The target was a START domain-containing protein from Vibrio.

Target sequence: MRRLILLAALNILNTFFPAHATEPWTLYKEHGTVKVYSRITETEQMAVRAVAIVKAEPGALIALLHDEQRGPDWIANCRRLVIEARPSANERVIHVYYSAPWPVEDRDMLIDSVIHYDHQTQQLTISVRDVGGDYPLEKGYVRMENVIGQWQVIRLNQQQVQVTYQGQGSAAGHIPQWLENRLLLSSTYETFLNLASVIQEEVYQVPVETGSYSQKTEEKNR

The starting design was an 84-residue minibinder with two helices facing the target.

Starting sequence: SSELDKEFLRKREEIYRDMEKQFKEFDEKGEEIEKKMEETGSSEEKKKLEEELDEVLDEVLAYMKKFGAKMEKLIEDYLEKKRQ

Co-folded model of the target and the binder:
Amino acid sequence: MRRLILLAALNILNTFFPAHATEPWTLYKEHGTVKVYSRITETEQMAVRAVAIVKAEPGALIALLHDEQRGPDWIANCRRLVIEARPSANERVIHVYYSAPWPVEDRDMLIDSVIHYDHQTQQLTISVRDVGGDYPLEKGYVRMENVIGQWQVIRLNQQQVQVTYQGQGSAAGHIPQWLENRLLLSSTYETFLNLASVIQEEVYQVPVETGSYSQKTEEKNR
Amino acid sequence: SSELDKEFLRKREEIYRDMEKQFKEFDEKGEEIEKKMEETGSSEEKKKLEEELDEVLDEVLAYMKKFGAKMEKLIEDYLEKKRQ
């Protein structure tokens, strides 16, 4: 009798409070292996998560992110991508310039990118943090604010990896919140669709230890 | 000439007034949809409202392209006449 009552109570709890009925992430759009989600954080800001499964090596993301000439080809609205500093083998300060249509002013973003790689699990993490306050403002650009994010690459099998980006940031200036949120979602989706194609190119299929950050002896800019 | 400058300024002001009115309407529409999304418990209704927000975004982006083209043409016409 007591065991049957306990099982019935557990079933009732599962019925009213399903363990995973509601992910904190809401699906925005998907195409192929690309999926983009949104979430309103505890501070009521929107965060995004984008996922793609691609035929690539883990090091391909590093090589692509460090290819300054390719930034405009896959990053939504990107006009220019510049590596401003190389503080260490696994760290880059990256400057991204975004185009906006008239009358909205163009945006720029400065991030500190720190690479961590576990050779045993082949798991790659790239932490992204806003350093825009440390650099002079660019004429004709509104500096984005409070950018924080993380890339993750997990090897799924010998041919495929899962690439994930999760992050948030402010376009700054006088943009309505609903519009900023839609622009963030739309640009994230476009970027990941392009990423899924470009990252598979043979030129990017390099081992992590021989990636652009691990082989260079470069001048420190700061 | 003074006449040319006055005509340029008048046309520019008309374009900016239209933009201000249009963005006010876009903002009101976007905020209204966002409020409805917060109030609904229906996932089907929420998905429909998400699509409506994306349509408003498309309208905003299309309008911004038209505005930019109008301003570019106004500036080009003014500069060409000034040069003559």
């Amino acid at each position: 009798m007591r065991r049957l009552i306990l099982l019935a109570a557990l079933n009732i709890l599962n019925t009213f409070f399903p363990a995973h009925a509601t992910e904190p992430w809401t699906l925005y759009k998907e195409h192929g292996t690309v999926k983009v989600y949104s979430r309103i954080t505890e501070t009521e800001q929107m965060a995004v998560r984008a996922v793609a499964i691609v035929k690539a090596e883990p090091g391909a993301l590093i090589a692509l992110l460090h290819d300054e000439q390719r930034g405009p080809d896959w990053i939504a609205n990107c006009r220019r991508l510049v590596i401003e500093a190389r503080p260490s083998a696994n760290e880059r300060v990256i400057h991204v310039y975004y185009s906006a249509p008239w009358p909205v002013e163009d945006r720029d973003m400065l991030i500190d990118s720190v690479i961590h790689y576990d050779h045993q699990t082949q798991q790659l993490t790239i932490s992204v943090r806003d350093v825009g306050g440390d650099y002079p403002l660019e004429k004709g650009y509104v500096r984005m604010e409070n950018v924080i994010g993380q890339w993750q690459v997990i090897r799924l099998n010998q041919q495929q990896v899962q690439v994930t980006y999760q992050g948030q940031g402010s376009a700054a200036g006088h943009i309505p919140q609903w519009l900023e949120n839609r622009l963030l979602l739309s640009s994230t989706y476009e970027t990941f669709l392009n990423l899924a194609s470009v990252i598979q190119e043979e030129v990017y299929q390099v081992p992590v230890e021989t990636g652009s950050y691990s082989q260079k002896t470069e001048e420190k800019n700061r | 000439s003074s006449e040319l400058d006055k005509e340029f300024l008048r046309k520019r002001e008309e374009i900016y007034r239209d933009m201000e009115k249009q963005f006010k309407e876009f903002d009101e529409k976007g905020e209204e949809i966002e409020k409805k999304m917060e109030e609904t418990g229906s996932s089907e209704e929420k998905k429909k409202l998400e699509e409506e927000l994306d349509e408003v975004l498309d309208e905003v982006l299309a309008y911004m392209k038209k505005f930019g083209a109008k301003m570019e043409k106004l500036i080009e016409d003014y500069l060409e006449k000034k040069r003559q």

The site on the target comprised a helical surface bearing W178, L179, R182, L183 and S186, the nearby P176, a hydrophobic loop from P101 to V104, and a strand around Y28. All structures and outcomes were computed, and none was confirmed by experiment. Each mutant was made from, and compared with, the best design so far, termed the template.

## F67A

The predicted effect of F67A on binding was favorable. In helix 2 of the binder, F67 had rested against target W102 and P103. Alanine reached only W102, but binder Y16 and M19 gained contacts with that tryptophan, suggesting that removal of the ring let helix 1 settle against the loop. This mutant became the template.

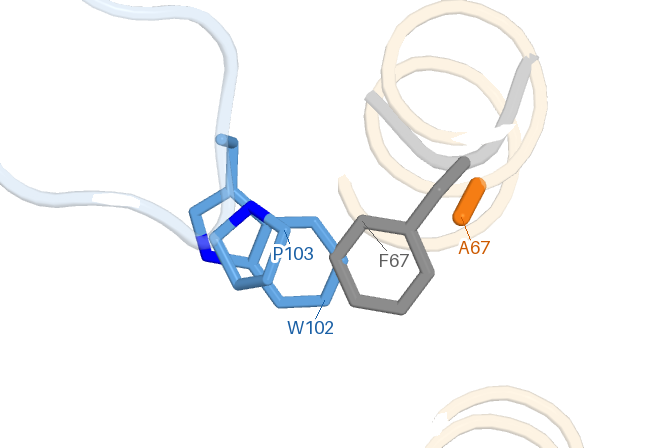
F67A beside target W102 and P103, with the old side chain gray, the new one orange and target residues blue. The close-ups each come from a single predicted structure, whose polar contacts are dashed; the text counts only contacts that most of the models share.

## L57Y

The binder bearing L57Y was predicted to hold the target about as well as the template, which was retained. In helix 2, tyrosine kept the leucine's contacts with target R182 and L183 and added L179 and S186. Losses nearby may have offset these gains, including hydrogen bonds from binder E50 and D54 to target R182 and Y28, respectively.

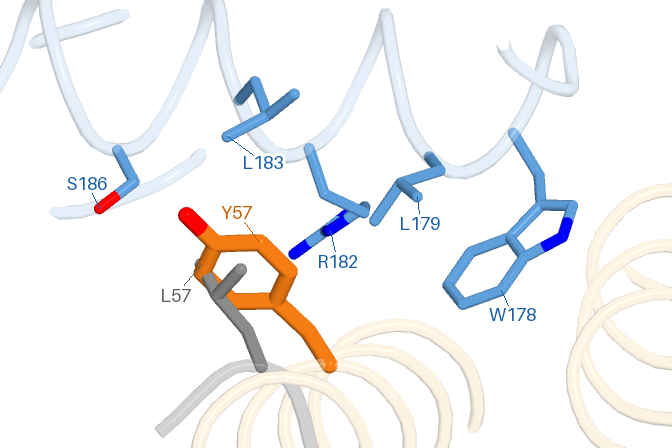
L57Y with target W178, L179, R182, L183 and S186.

## L53E

Predicted affinity for the L53E variant went down. The helix 2 leucine had lain against target W178 and R182. Glutamate formed a salt bridge with R182 but lost W178, while binder E50 lost its bonds to R182. The new charge apparently displaced an existing pairing at the cost of hydrophobic packing.

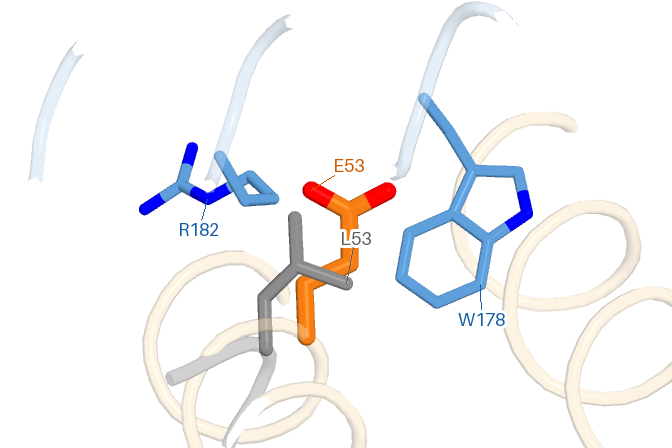
L53E with target W178 and R182.

## D54W

The computed effect of D54W was strongly unfavorable. From helix 2, aspartate had hydrogen-bonded to target Y28 and formed salt bridges with K29 and R182. The mutant could not be placed reliably, plausibly because a bulky, neutral ring could not replace this polar network.

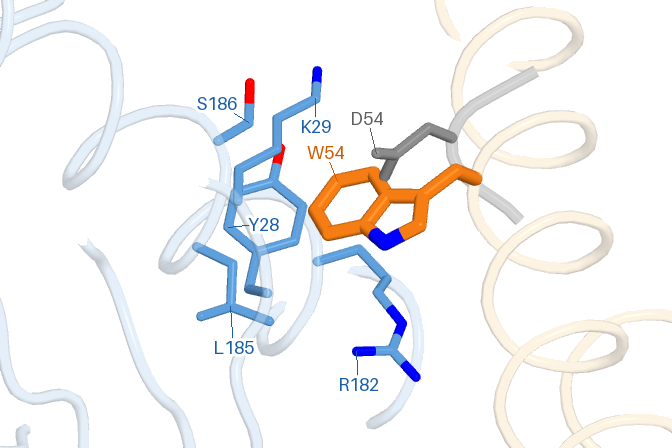
D54W with target Y28, K29, R182, L185 and S186.

## E34Y

With E34Y, the binder was expected to adhere less well than the template. Both side chains reached from helix 1 to target W178, and binder E31 gained a contact with the same ring, so the contacts did not explain the decline.

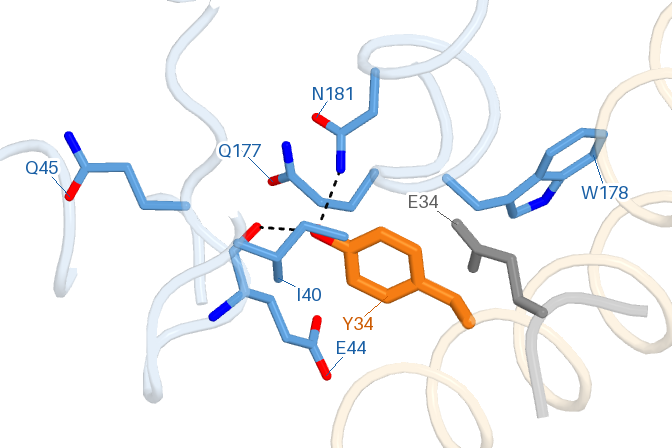
E34Y near target Q177, W178 and N181.

## E50K

Modelled affinity for the E50K variant fell sharply. The helix 2 glutamate had held target R182 through a salt bridge and a backbone hydrogen bond, whereas the mutant had no dependable binding position. Loss of the acid was a likely cause, perhaps compounded by repulsion between lysine and arginine.

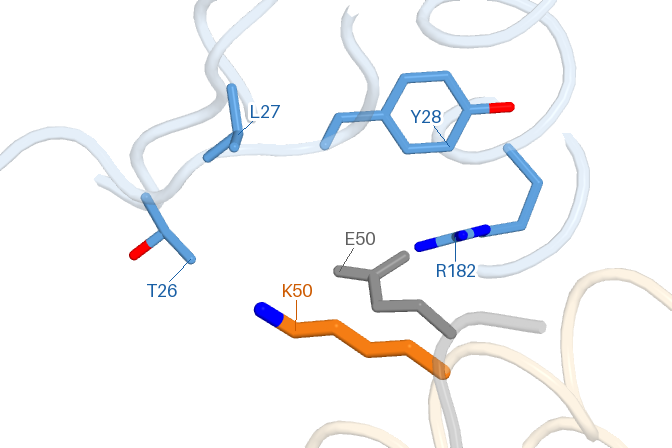
E50K with target T26, L27, Y28 and R182.

## M37I and M64L

Together, M37I and M64L had a favorable predicted effect. Binder position 37, in helix 1, made no persistent target contact in either form. In helix 2, M64 had touched target P101, P103 and V104, whereas leucine met only P101. The contacts did not account for the gain, and neither replacement could be credited alone. Both entered the template.

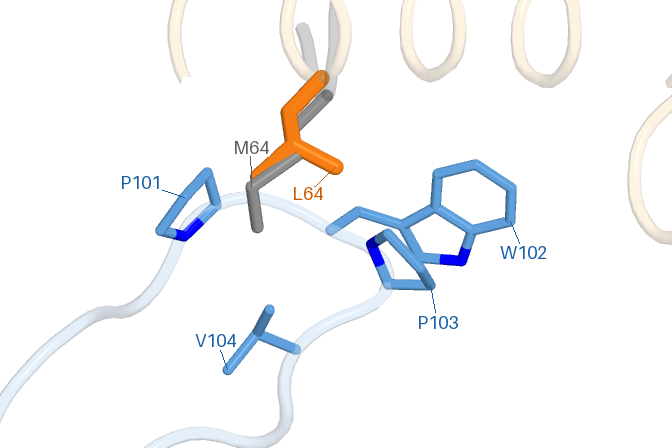
M64L beside target P101, W102, P103 and V104.

## A67Q

The A67Q mutant was predicted to bind about as well as the template, which kept its alanine. Both residues only grazed target W102, although binder F23 gained a contact with target L179. Position 67 thus seemed to tolerate a flexible polar side chain without benefiting from it.

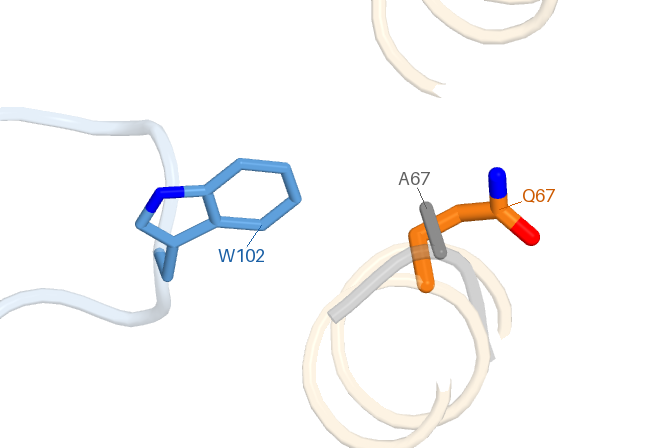
A67Q beside target W102.

## G30M and V60F

Predicted affinity for the variant combining G30M and V60F dropped steeply. G30, in helix 1, had lightly touched target W178, and V60, in helix 2, had rested on target L179. No reliable complex emerged. The added bulk may have crowded the target helix, but the two effects were not separated.

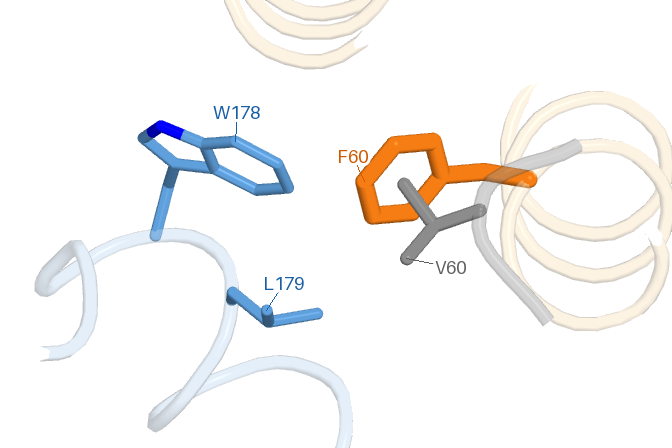
V60F with target W178 and L179.

## D54S

The modelled effect of D54S was strongly unfavorable. Aspartate had contacted target Y28 and paired with R182, while serine scarcely reached either. Since a small replacement fared badly just as tryptophan had, the missing carboxylate offered a better explanation than bulk alone.

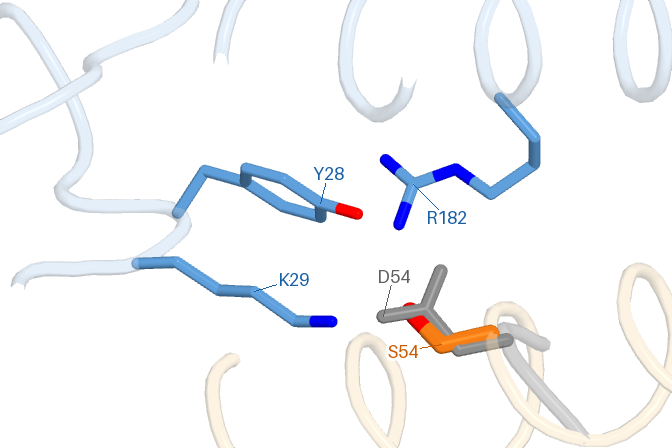
D54S with target Y28, K29 and R182.

## M71F

The binder bearing M71F was predicted to hold the target less tightly than the template. Either residue at this helix 2 position lay against target W102, leaving the decline unexplained by contacts. Flexible methionine may have fitted the tryptophan better than a rigid ring did.

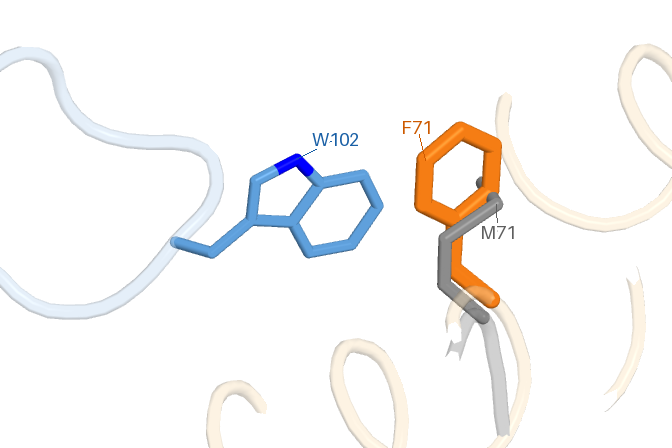
M71F beside target W102.

## D54P and A67S

Computed affinity for the variant with D54P and A67S fell greatly, and its placement was uncertain. Proline removed the acid that paired with target R182 and probably distorted helix 2, as it lacks a backbone amide hydrogen. A67 had only brushed target W102. The earlier mutants made D54P the likelier cause, although it was not tested alone.

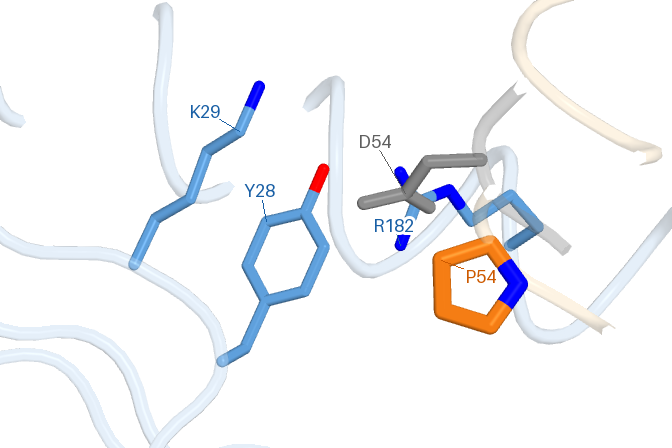
D54P with target Y28, K29 and R182.

## F26L and L61P

The joint effect of F26L and L61P was predicted to be very unfavorable. F26, in helix 1, and L61, in helix 2, had made only marginal contact with target W178 and P101, respectively, yet the mutant gave no trustworthy bound structure. A helix-breaking proline or altered packing within the binder could have been responsible.

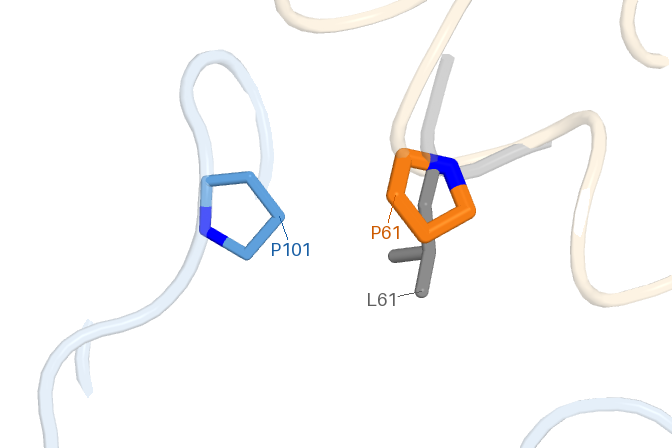
L61P near target P101, with the mutant laid onto the earlier design's pose.

## E50V

With E50V, the binder was expected to adhere far less well than the template. Valine skimmed target Y28 and R182, without the glutamate's salt bridge or backbone hydrogen bond to the arginine. Taken with E50K, this suggested that losing the acid was costly even without charge reversal.

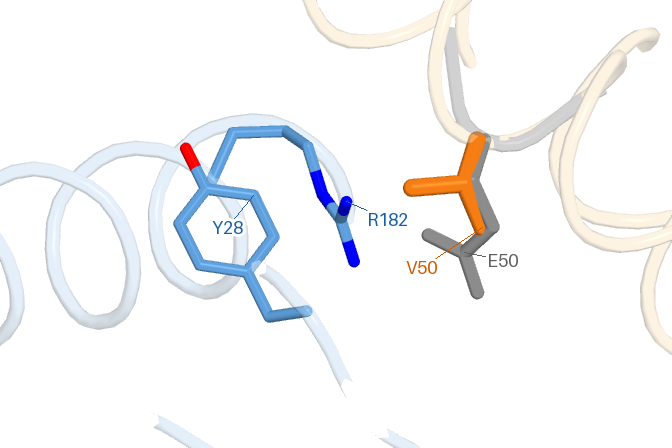
E50V with target Y28 and R182.

## E38D

Predicted affinity for the E38D variant stayed about the same, and the template was unchanged. Neither acid at this helix 1 position engaged the target consistently, which probably explained why shortening the side chain mattered little.

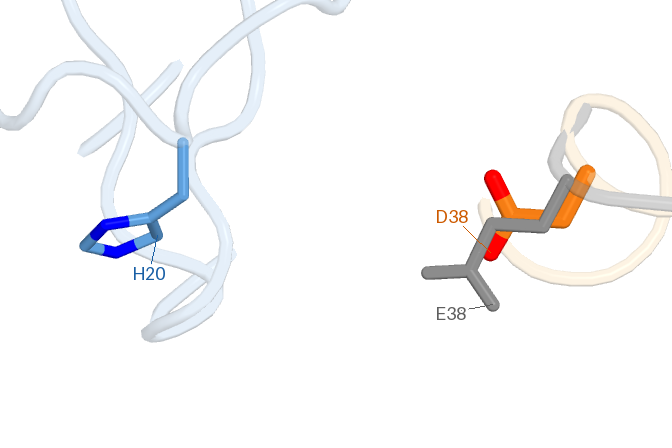
E38D shown with target H20.

## E34Q

The computed effect of E34Q was favorable. Glutamate had lain against target W178 and hydrogen-bonded to N181, whereas glutamine touched W178 only lightly. These contacts did not explain the gain. Given the decline with tyrosine, the position may have preferred to lose its charge while keeping its size. E34Q was carried forward.

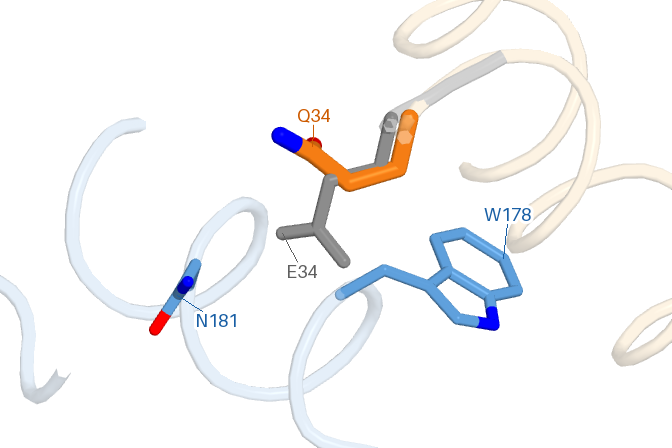
E34Q with target W178 and N181.

## M19V

The binder bearing M19V was predicted to hold the target better than the template. In helix 1, valine preserved the methionine's contacts with target W102 and P103, while binder I15 and A67 now packed against W102. As with F67A, a smaller side chain may have let its neighbors close around the tryptophan. The replacement was kept.

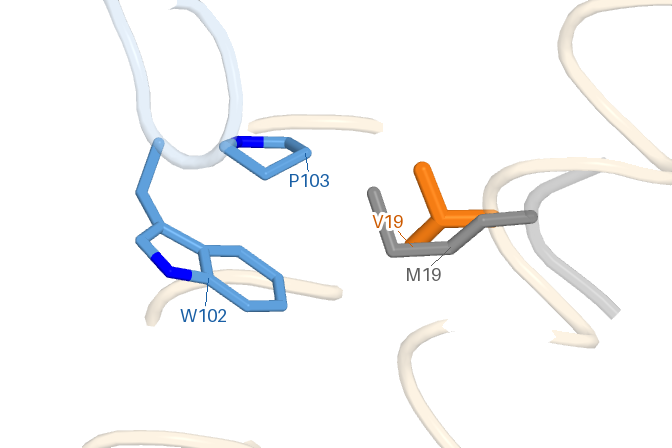
M19V with target W102 and P103.

## Final design and target preferences

The best design combined M19V, E34Q, M37I, M64L and F67A, and its predicted binding was far better than that of the starting design.

Final sequence: SSELDKEFLRKREEIYRDVEKQFKEFDEKGEEIQKKIEETGSSEEKKKLEEELDEVLDEVLAYLKKAGAKMEKLIEDYLEKKRQ

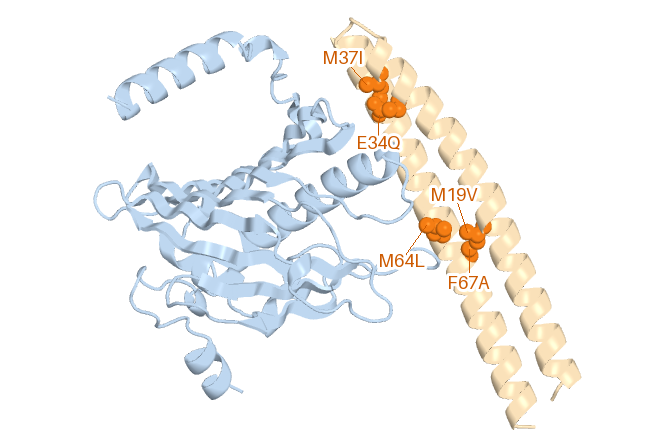
The final complex, with the target pale blue, the binder pale orange and side chains that differ from the start as orange spheres.

The predictions favored a binder that surrounded two target tryptophans and offered negative charge to target R182. In the confidently modelled final complex, target W102 was met by binder I15, Y16, V19, A67 and M71. Compact residues suited positions 19 and 67, although glutamine was tolerated at 67, and methionine was preferred to phenylalanine at 71. Binder L64 covered target P101, but was favored only as part of a pair with I37.

Target W178 was met by binder E31, Q34, L53 and V56 and hydrogen-bonded to D27, while binder F23 and L57 covered target L179 and L183, respectively. Here the predictions favored hydrophobic leucine at 53 and neutral glutamine at 34, with either leucine or tyrosine at 57. Near target R182, they strongly favored acids at binder positions 50 and 54, although of these only D54 showed a salt bridge in the final model.

The predictions argued against removing either acid, charging position 53, or placing aromatic rings at 34, 67 or 71. On the less direct evidence of double mutants, they also disfavored enlarging positions 30 and 60 together and introducing proline into helix 2.